# Tuning a nanobody against a Streptomyces STAS domain

The target is a STAS domain-containing protein from Streptomyces, possibly represented here by a single domain. The site lies toward its C-terminal end, where helices meet loops. Every structure and binding outcome below came from computation, and none from experiment.

Target sequence: MNTQPSARVHSYEERGTFVVVVSGEFDMEEQELLLAAWGEAERRNLPVTAVDLSGVTFGDSSFIHGLSQGWLRHRDSGRKLVLAGPLHPRLEMLLDLTGVLEHFDTVASLADALTDSPEEPAG

Starting nanobody, 125 residues: QVQLVESGGGLVQAGGSLRLACIASGRTGRIKAVAWFRQAPGKEREFVAAIQWRSGSTYYGESVKGRFTISRDNAKNTVYLQMNRLKPEDTAVYFCAAAKELYSDYSDPEHYDFWGQGTQVTVSS

Predicted structure:
């Protein structure tokens, strides 16, 4: 089967959450797509960005760098970045070995990321 | 892997208080949420409380809301359940559970990857 270009990134807003969908095989040639998504997240200034990684079949060090940049930008602006699975097993192993899974909140699916709880602590 | 050990259970009179601890060890960096469940003899496992690890957001089962408090100590990989105004119906084995991913339904035991062996809480009238 002939697959399209190695990776795609697109974004939209749903239920007050900025959603970034990443799919395909992500490497250095696609790094600027992810960086552009972080720029759009900043312009939208929504409290949560959910990155749907369920369509990602490959990532390398440039992908890790792209995710790390997103994390820093969100942290620096007080916004939350979550990664949504389910993760491809090899991607999960890469993210685990590089420390990404320890530093990011991971949600089982995009649907789980889009559900707000009215019982969030009042403080 | 992650290992969870509960402590603090025991016998207490109705109206009393207990504090349970859940101590996590192993690869605890993967923990995203911790919950307490309980199971009385002959009953199904019941959700008690949960806490999201990073945000600190807390959730409570209806039967314990206002009486129980879940909290954590980041420095010790420990989650606490403070149980106040205990009633005989709180008698159960209390289990600590941890999830490596967040789910919108925090009360579903199938969403938790790691479980402790449980600690007995007995509330006498």
């Amino acid at each position: 089967m002939n697959t399209q270009p190695s990776a795609r990134v697109h974004s939209y807003e749903e239920r007050g959450t900025f959603v970034v969908v990443v799919s395909g095989e992500f490497d250095m040639e696609e790094q600027e797509l992810l960086l552009a998504a972080w720029g759009e997240a900043e312009r939208r200034n929504l409290p949560v960005t959910a990155v749907d990684l369920s369509g990602v079949t490959f990532g390398d060090s440039s992908f890790i760098h792209g995710l790390s940049q997103g994390w820093l930008r969100h942290r620096d602006s007080g916004r939350k970045l979550v990664l949504a699975g389910p993760l491809h097993p090899r991607l999960e192993m890469l993210l685990d070995l590089t420390g990404v899974l320890e530093h990011f909140d991971t949600v089982a699916s995009l649907a789980d990321a889009l559900t707000d709880s009215p019982e969030e602590p009042a403080g | 892997q992650v290992q969870l050990v509960e402590s603090g259970g025991g016998l207490v009179q109705a109206g009393g208080s207990l504090r349970l601890a859940c101590i996590a060890s192993g690869r605890t960096g993967r923990i995203k949420a911790v919950a307490w469940f309980r199971q009385a003899p002959g009953k199904e496992r019941e959700f008690v409380a949960a806490i999201q690890w990073r945000s600190g957001s807390t959730y409570y089962g209806e039967s314990v809301k206002g009486r129980f408090t879940i909290s954590r100590d980041n420095a010790k990989n420990t989650v606490y359940l403070q149980m106040n105004r205990l009633k005989p119906e709180d008698t159960a084995v209390y289990f600590c559970a941890a999830a490596k991913e967040l789910y919108s339904d925090y009360s579903d035991p199938e969403h938790y990857d790691f479980w402790g062996q449980g600690t007995q809480v007995t509330v006498s009238s």

Numbering is sequential along each chain and follows no antibody scheme. All mutations were in the nanobody, and each variant was compared with the parent sequence, the best design up to that point.

In the starting model, CDR1 used Arg27 and Arg30 to pair with acidic target residues, while its Lys32 hydrogen-bonded to the target backbone. Arg54 in CDR2 formed a salt bridge with target Asp105, and CDR3 lay along target Thr106 to Ala108.

## The edges of the site

The triple mutation Arg27Asn, Ser57Arg and Tyr103Asn produced a large predicted loss. Arg27 had formed salt bridges with target Asp96 and Glu102, Tyr103 had rested on target Ala108, and Ser57 had no stable partner. Losing a charge and a ring may both have mattered, but the variant could not be placed reliably on the target.

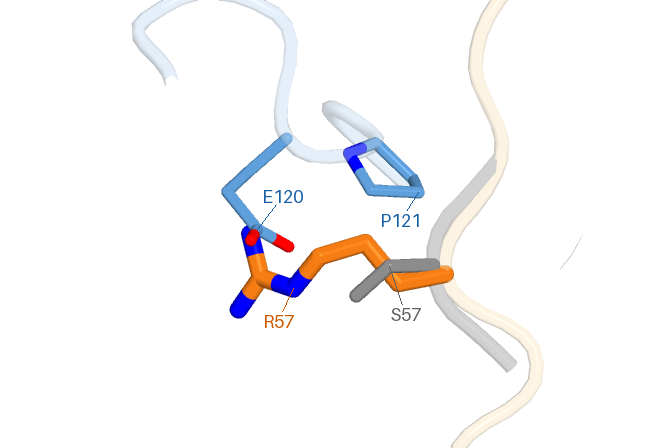
Ser57Arg overlaid on the parent's pose near target Glu120 and Pro121, with the old side chain gray, the new one orange and target residues blue. These views use one predicted model apiece and draw its polar contacts as dashes; the text follows the consensus of the predictions, so the two can differ.

With Gly56Glu and Tyr106Leu, computed binding fell sharply, and the pose became uncertain. Gly56 had made no lasting contact and Tyr106 had only grazed target Glu119, so the contacts did not explain the drop.

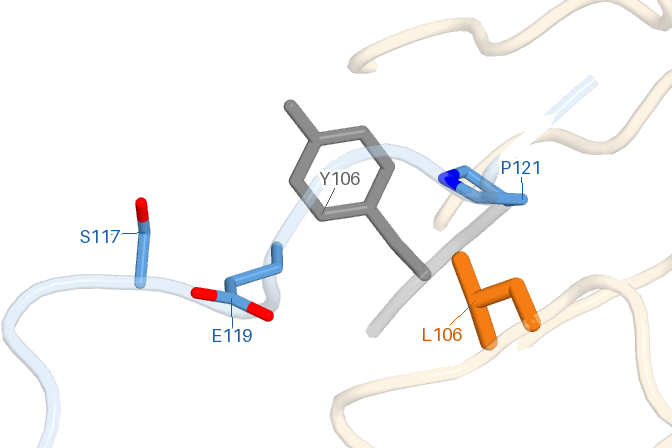
Tyr106Leu near target Ser117, Glu119 and Pro121.

Combining Ser57Tyr, Tyr103Arg and Ser104Gln made predicted binding much weaker. No dependable pose emerged. Besides replacing the ring on target Ala108, this variant lengthened Ser104, which had hydrogen-bonded to target Asp112 and touched target Thr115. Either change could have disturbed CDR3, and the mutation at 57 could not be excluded.

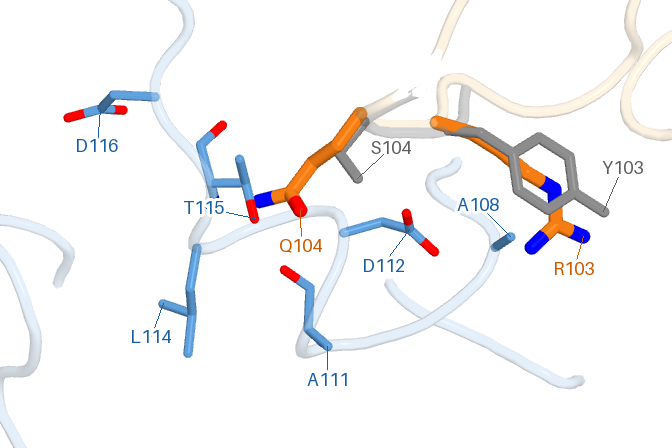
Ser104Gln and Tyr103Arg overlaid on the parent's pose near target Ala108, Asp112 and Thr115.

## The acidic helix and the neighbouring loop

Arg30Tyr together with Thr58Ser strengthened the modelled interaction. Arg30 had formed salt bridges with target Glu92 and Asp96, whereas Tyr30 lay against both and kept the contact with target Leu101. Ser58 had no regular partner. Elsewhere, nanobody Lys100 took up a salt bridge with target Glu92, and Lys32 and Arg54 gained packing on target Thr106 and Phe104, respectively.

A broad ring may have suited this patch because even acidic side chains offer nonpolar stems to pack against, although the two mutations were not tested apart. This variant became the parent sequence.

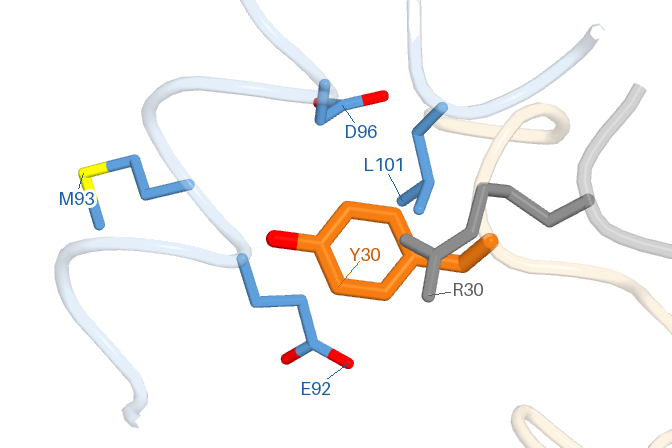
Arg30Tyr beside target Glu92, Met93, Asp96 and Leu101.

Leu102Tyr alone sent predicted affinity far down, leaving no trustworthy pose. Leu102 had packed against target Asp105 and Val107 while its backbone hydrogen-bonded to the backbone of target Thr106 and Ala108. Such bonds need close, exact spacing, which the bulkier ring probably could not allow.

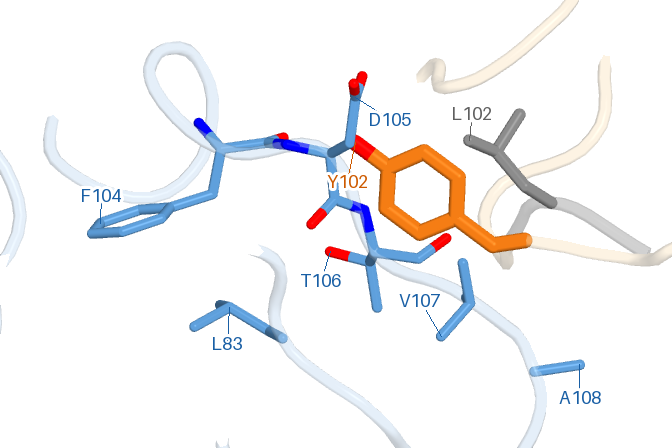
Leu102Tyr overlaid on the parent's pose near target Asp105, Thr106, Val107 and Ala108.

The single mutation Arg54Lys gave a large predicted loss and an unresolved pose. Arg54 had hydrogen-bonded to the backbone of target Glu102 and His103, packed along target His103 to Asp105, and formed a salt bridge with that aspartate. Lysine kept the charge but lacked arginine's flat guanidinium group, which can donate hydrogen bonds in several directions. Charge alone was apparently not enough.

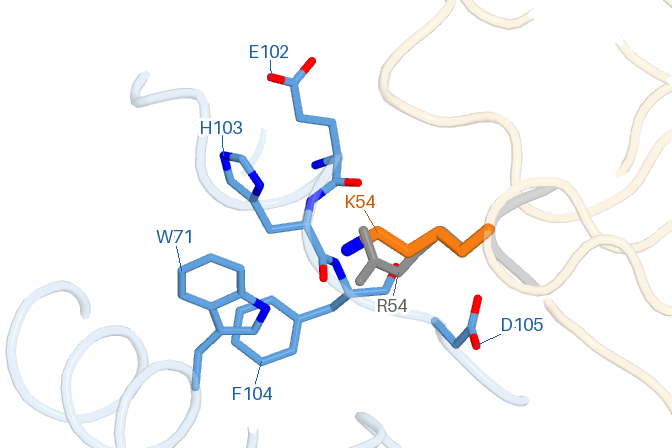
Arg54Lys overlaid on the parent's pose near target Glu102, His103, Phe104 and Asp105.

Gly29Ile, Tyr30Arg and Ser58Asn together weakened the modelled interaction greatly. The variant had no convincing placement. It removed the Tyr30 ring and put a branched side chain where Gly29 had just brushed target Asp96, Leu101 and Glu102. Crowding was plausible, but the effects could not be separated.

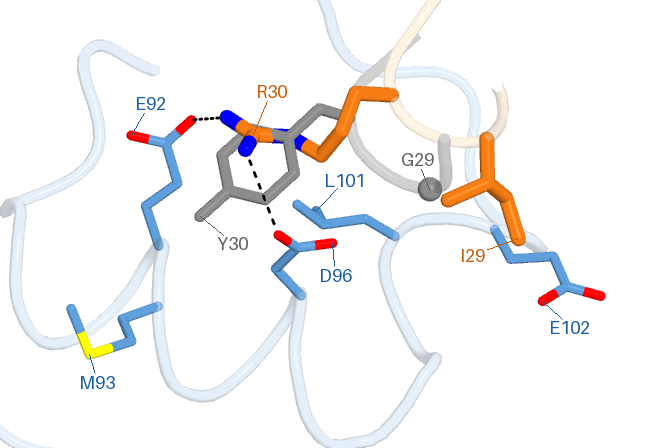
Tyr30Arg and Gly29Ile near target Glu92, Asp96, Leu101 and Glu102.

Under Tyr30Glu, computed binding dropped steeply and no reliable pose remained. The mutation traded the ring's packing for a negative charge at a position facing target Glu92 and Asp96, so repulsion probably compounded the loss of contact.

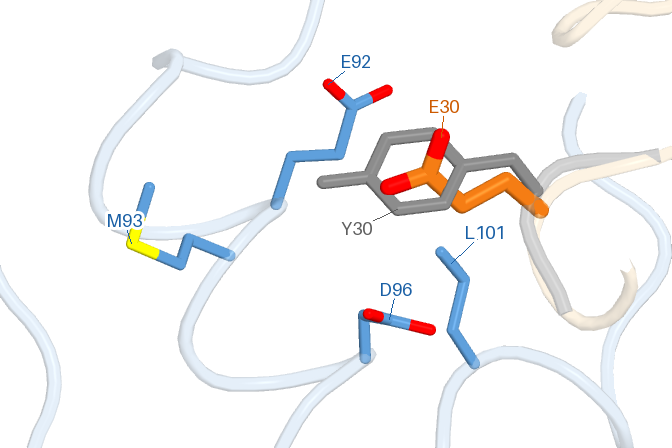
Tyr30Glu overlaid on the parent's pose near target Glu92, Asp96 and Leu101.

Predicted binding was also far weaker for Tyr30Phe, Glu101Gly and Tyr103Asn, with the pose in doubt. Nanobody Glu101 and Tyr103 had both touched target Ala108, and shrinking them may have left CDR3 without support. The result therefore said little about whether Tyr30 needed its hydroxyl.

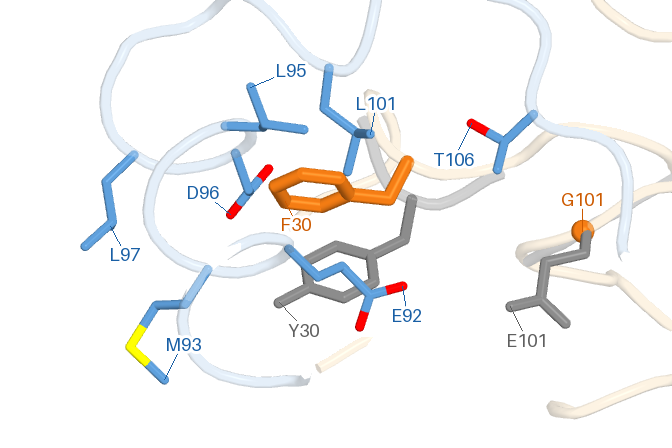
Tyr30Phe and Glu101Gly overlaid on the parent's pose near target Glu92, Asp96, Leu101 and Thr106.

A variant carrying Tyr30Leu, Arg54Tyr and Ser58Asp suffered a large predicted loss and found no clear pose. It replaced the ring on the helix and gave up Arg54's salt bridge to target Asp105. The added acid may also have been unwelcome near an acidic target surface.

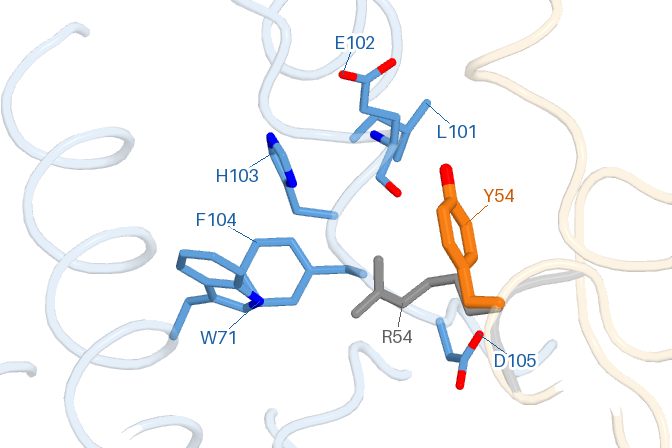
Arg54Tyr overlaid on the parent's pose near target Glu102, His103, Phe104 and Asp105.

## CDR3 and its surroundings

Glu101Tyr on its own raised predicted affinity greatly. The glutamate had touched target Ala108 but sat near the like charge of target Glu92. Tyrosine packed against target Pro86, Thr106, Val107 and Ala108 and hydrogen-bonded to the backbone of target Leu87.

The gain likely combined relief from repulsion with a ring that spanned two target loops and still offered a polar group. It came despite nanobody Ser104 losing a hydrogen bond to target Thr115. This variant became the new parent sequence.

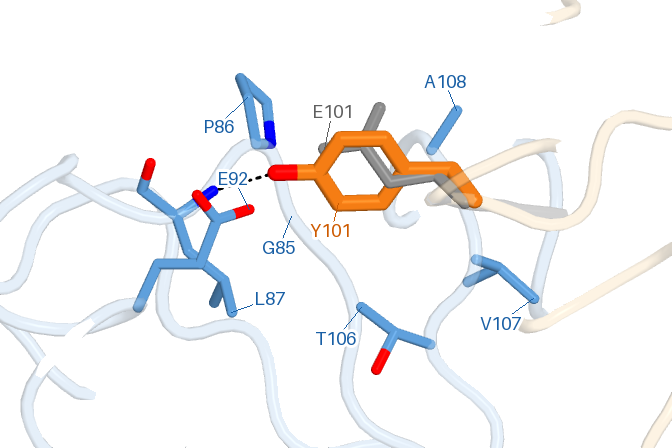
Glu101Tyr among target Pro86, Leu87, Glu92, Thr106, Val107 and Ala108.

Gly56Gln, Ser57Asn and Lys100Arg brought a predicted gain. Positions 56 and 57 had no consistent target contact before or after, and Arg100 kept the salt bridge to target Glu92 without lysine's packing. Nanobody Ser104 lost hydrogen bonds to target Asp112 and Glu119, and nanobody Tyr106 left target Pro118. Arginine may have paired better with the acid, but the contacts did not account for the gain or single out a mutation. All three were carried into the parent sequence.

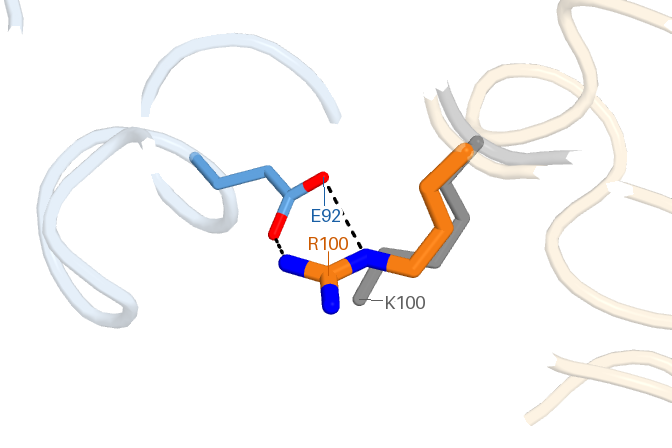
Lys100Arg beside target Glu92.

Tyr106Trp left computed binding essentially unchanged. Neither ring held a steady contact with the target, so the larger one presumably had nothing to grip. Nanobody Ser104 regained a hydrogen bond to target Asp112 without evident benefit, and the parent sequence was kept.

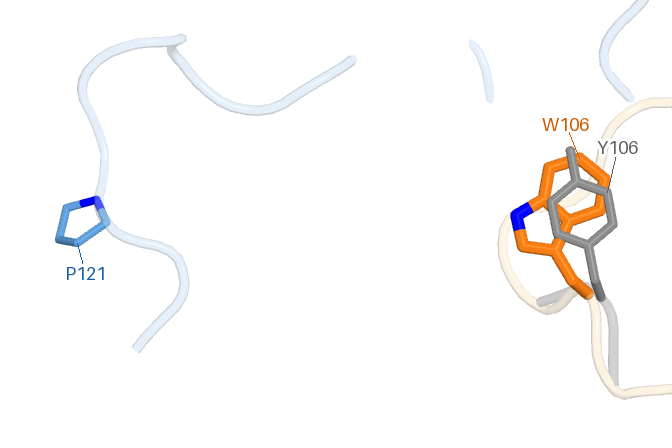
Tyr106Trp near target Pro121.

## CDR1 and CDR2 along the helical face

Predicted affinity decreased with Gly29Ser. Where glycine had barely reached the target, serine hydrogen-bonded to target Asp96 and packed on target Leu101 and Glu102. Nanobody Ser58 and Tyr60 also picked up contacts with target Ala122. These additions did not explain a loss. Perhaps CDR1 needed glycine's backbone freedom or small size at this spot.

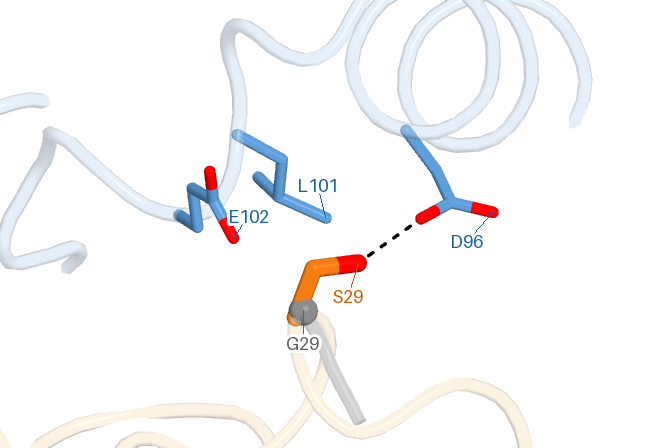
Gly29Ser beside target Asp96, Leu101 and Glu102.

The modelled interaction got weaker with Lys32Met, Tyr59His and Ser107Met. Met32 packed on target Leu101, Asp105 and Thr106 but could not reproduce lysine's hydrogen bonds to the backbone of target Leu101 and Phe104. Arg54 also lost its salt bridge to target Asp105, while Ser104 regained bonds to target Asp112. Nanobody positions 59 and 107 made no stable contacts, so Lys32Met was the likeliest cause, though it was not isolated.

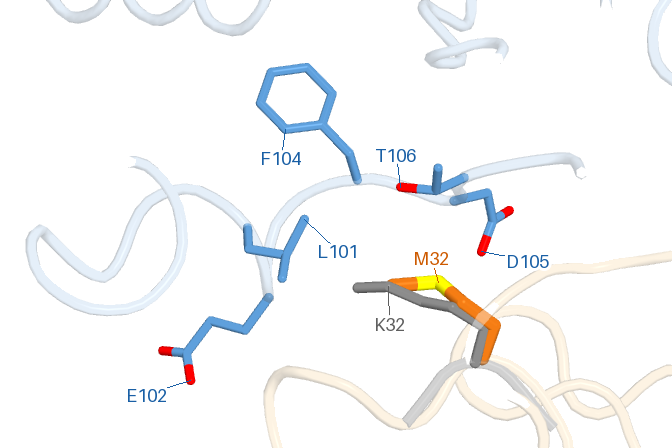
Lys32Met near target Leu101, Phe104, Asp105 and Thr106.

Gly29Asp, Tyr30Gly and Tyr101Phe led to a large predicted loss, with no credible pose. Together they put an acid near target Asp96 and Glu102, stripped the ring from the helix, and removed the hydroxyl available to bond with target Leu87. Any of these could have contributed.

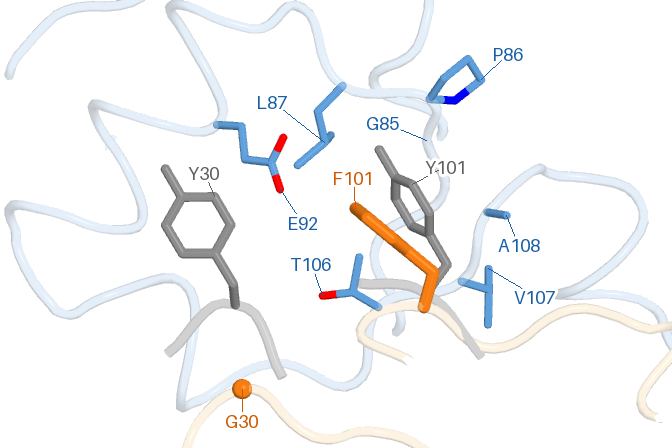
Tyr101Phe and Tyr30Gly, shown with target Pro86, Leu87, Glu92 and Val107.

Pairing Gly29Ser with Tyr30Arg made computed binding go far down. Ser29 hydrogen-bonded to target Asp96, Arg30 formed a salt bridge with target Glu92, and Ser104 bonded to target Asp112, but the ring's packing was gone. The loss exceeded that of Gly29Ser alone, suggesting that tyrosine's coverage of the helix was worth more than an extra charge pair.

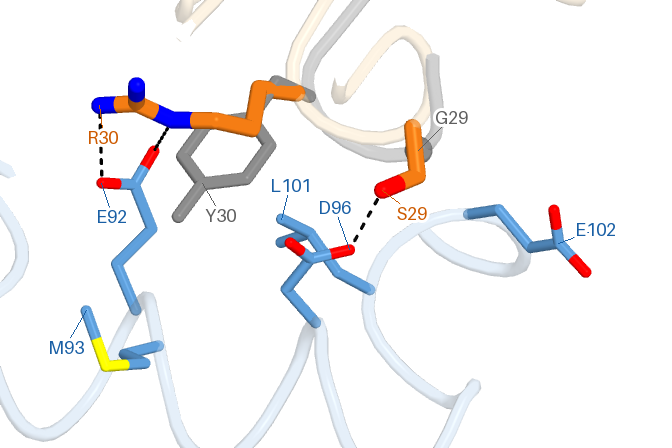
Tyr30Arg and Gly29Ser near target Glu92, Asp96, Leu101 and Glu102.

For Tyr30Arg, Arg54Lys and Ser107Asp, predicted binding was weaker. Arg30 again exchanged packing for a salt bridge to target Glu92. Lys54 touched target His103 and Asp105 but made neither arginine's backbone hydrogen bonds nor its salt bridge. Asp107 had no regular partner, and Ser104 again reached target Asp112. The missing bonds fitted the earlier Arg54Lys result, though the contacts did not explain why this loss was smaller.

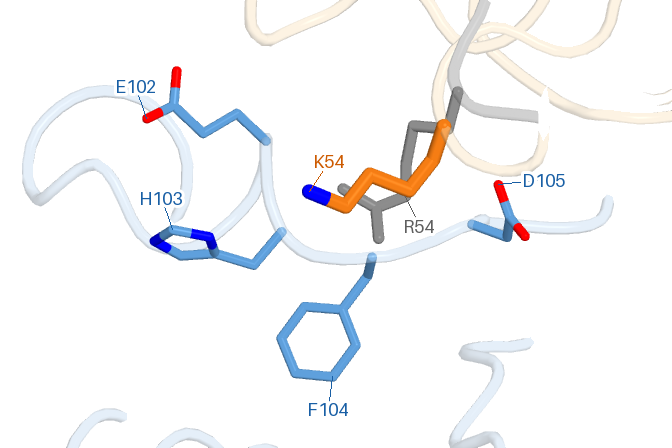
Arg54Lys beside target Glu102, His103, Phe104 and Asp105.

## What this target wants

The best design carried Arg30Tyr, Gly56Gln, Ser57Asn, Thr58Ser, Lys100Arg and Glu101Tyr. Its predicted binding was much stronger than that of the starting nanobody, and its interface was modelled with confidence.

Final sequence: QVQLVESGGGLVQAGGSLRLACIASGRTGYIKAVAWFRQAPGKEREFVAAIQWRSQNSYYGESVKGRFTISRDNAKNTVYLQMNRLKPEDTAVYFCAAARYLYSDYSDPEHYDFWGQGTQVTVSS

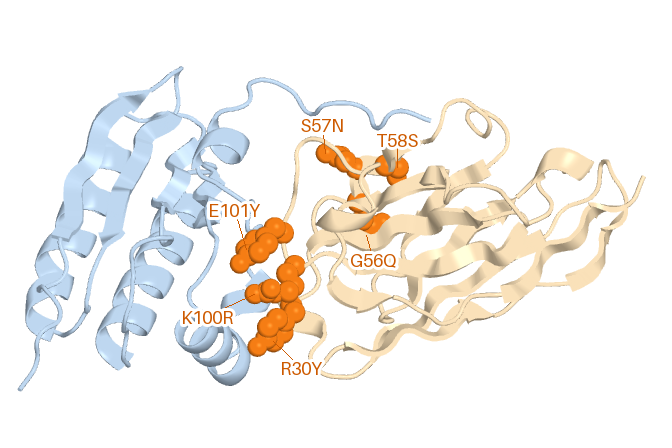
The final complex, with the target pale blue, the nanobody pale orange and side chains that differ from the start as orange spheres.

The predictions favored two tyrosines on the nanobody. Tyr101, the best-supported single gain, spanned target Pro86 and Thr106 to Ala108 and bonded to the backbone of target Leu87. Tyr30 covered target Glu92, Asp96 and Leu101. Beside them, Arg27 and Arg100 supplied positive charge to target Asp96 and Glu92, respectively.

Along target residues 101 to 108, the models favored side chains that made or permitted backbone hydrogen bonds: lysine at nanobody position 32, arginine at 54, where it also paired with target Asp105, and leucine at 102. Tyr103 added packing on target Ala108, though it was never mutated alone. Nanobody Ser104's bonds to target Asp112 appeared dispensable.

The changes to avoid, by these predictions, were acids at nanobody positions 30 and 101, a bulky ring at 102, lysine in place of Arg54, and replacement of Gly29, even when a new side chain added contacts.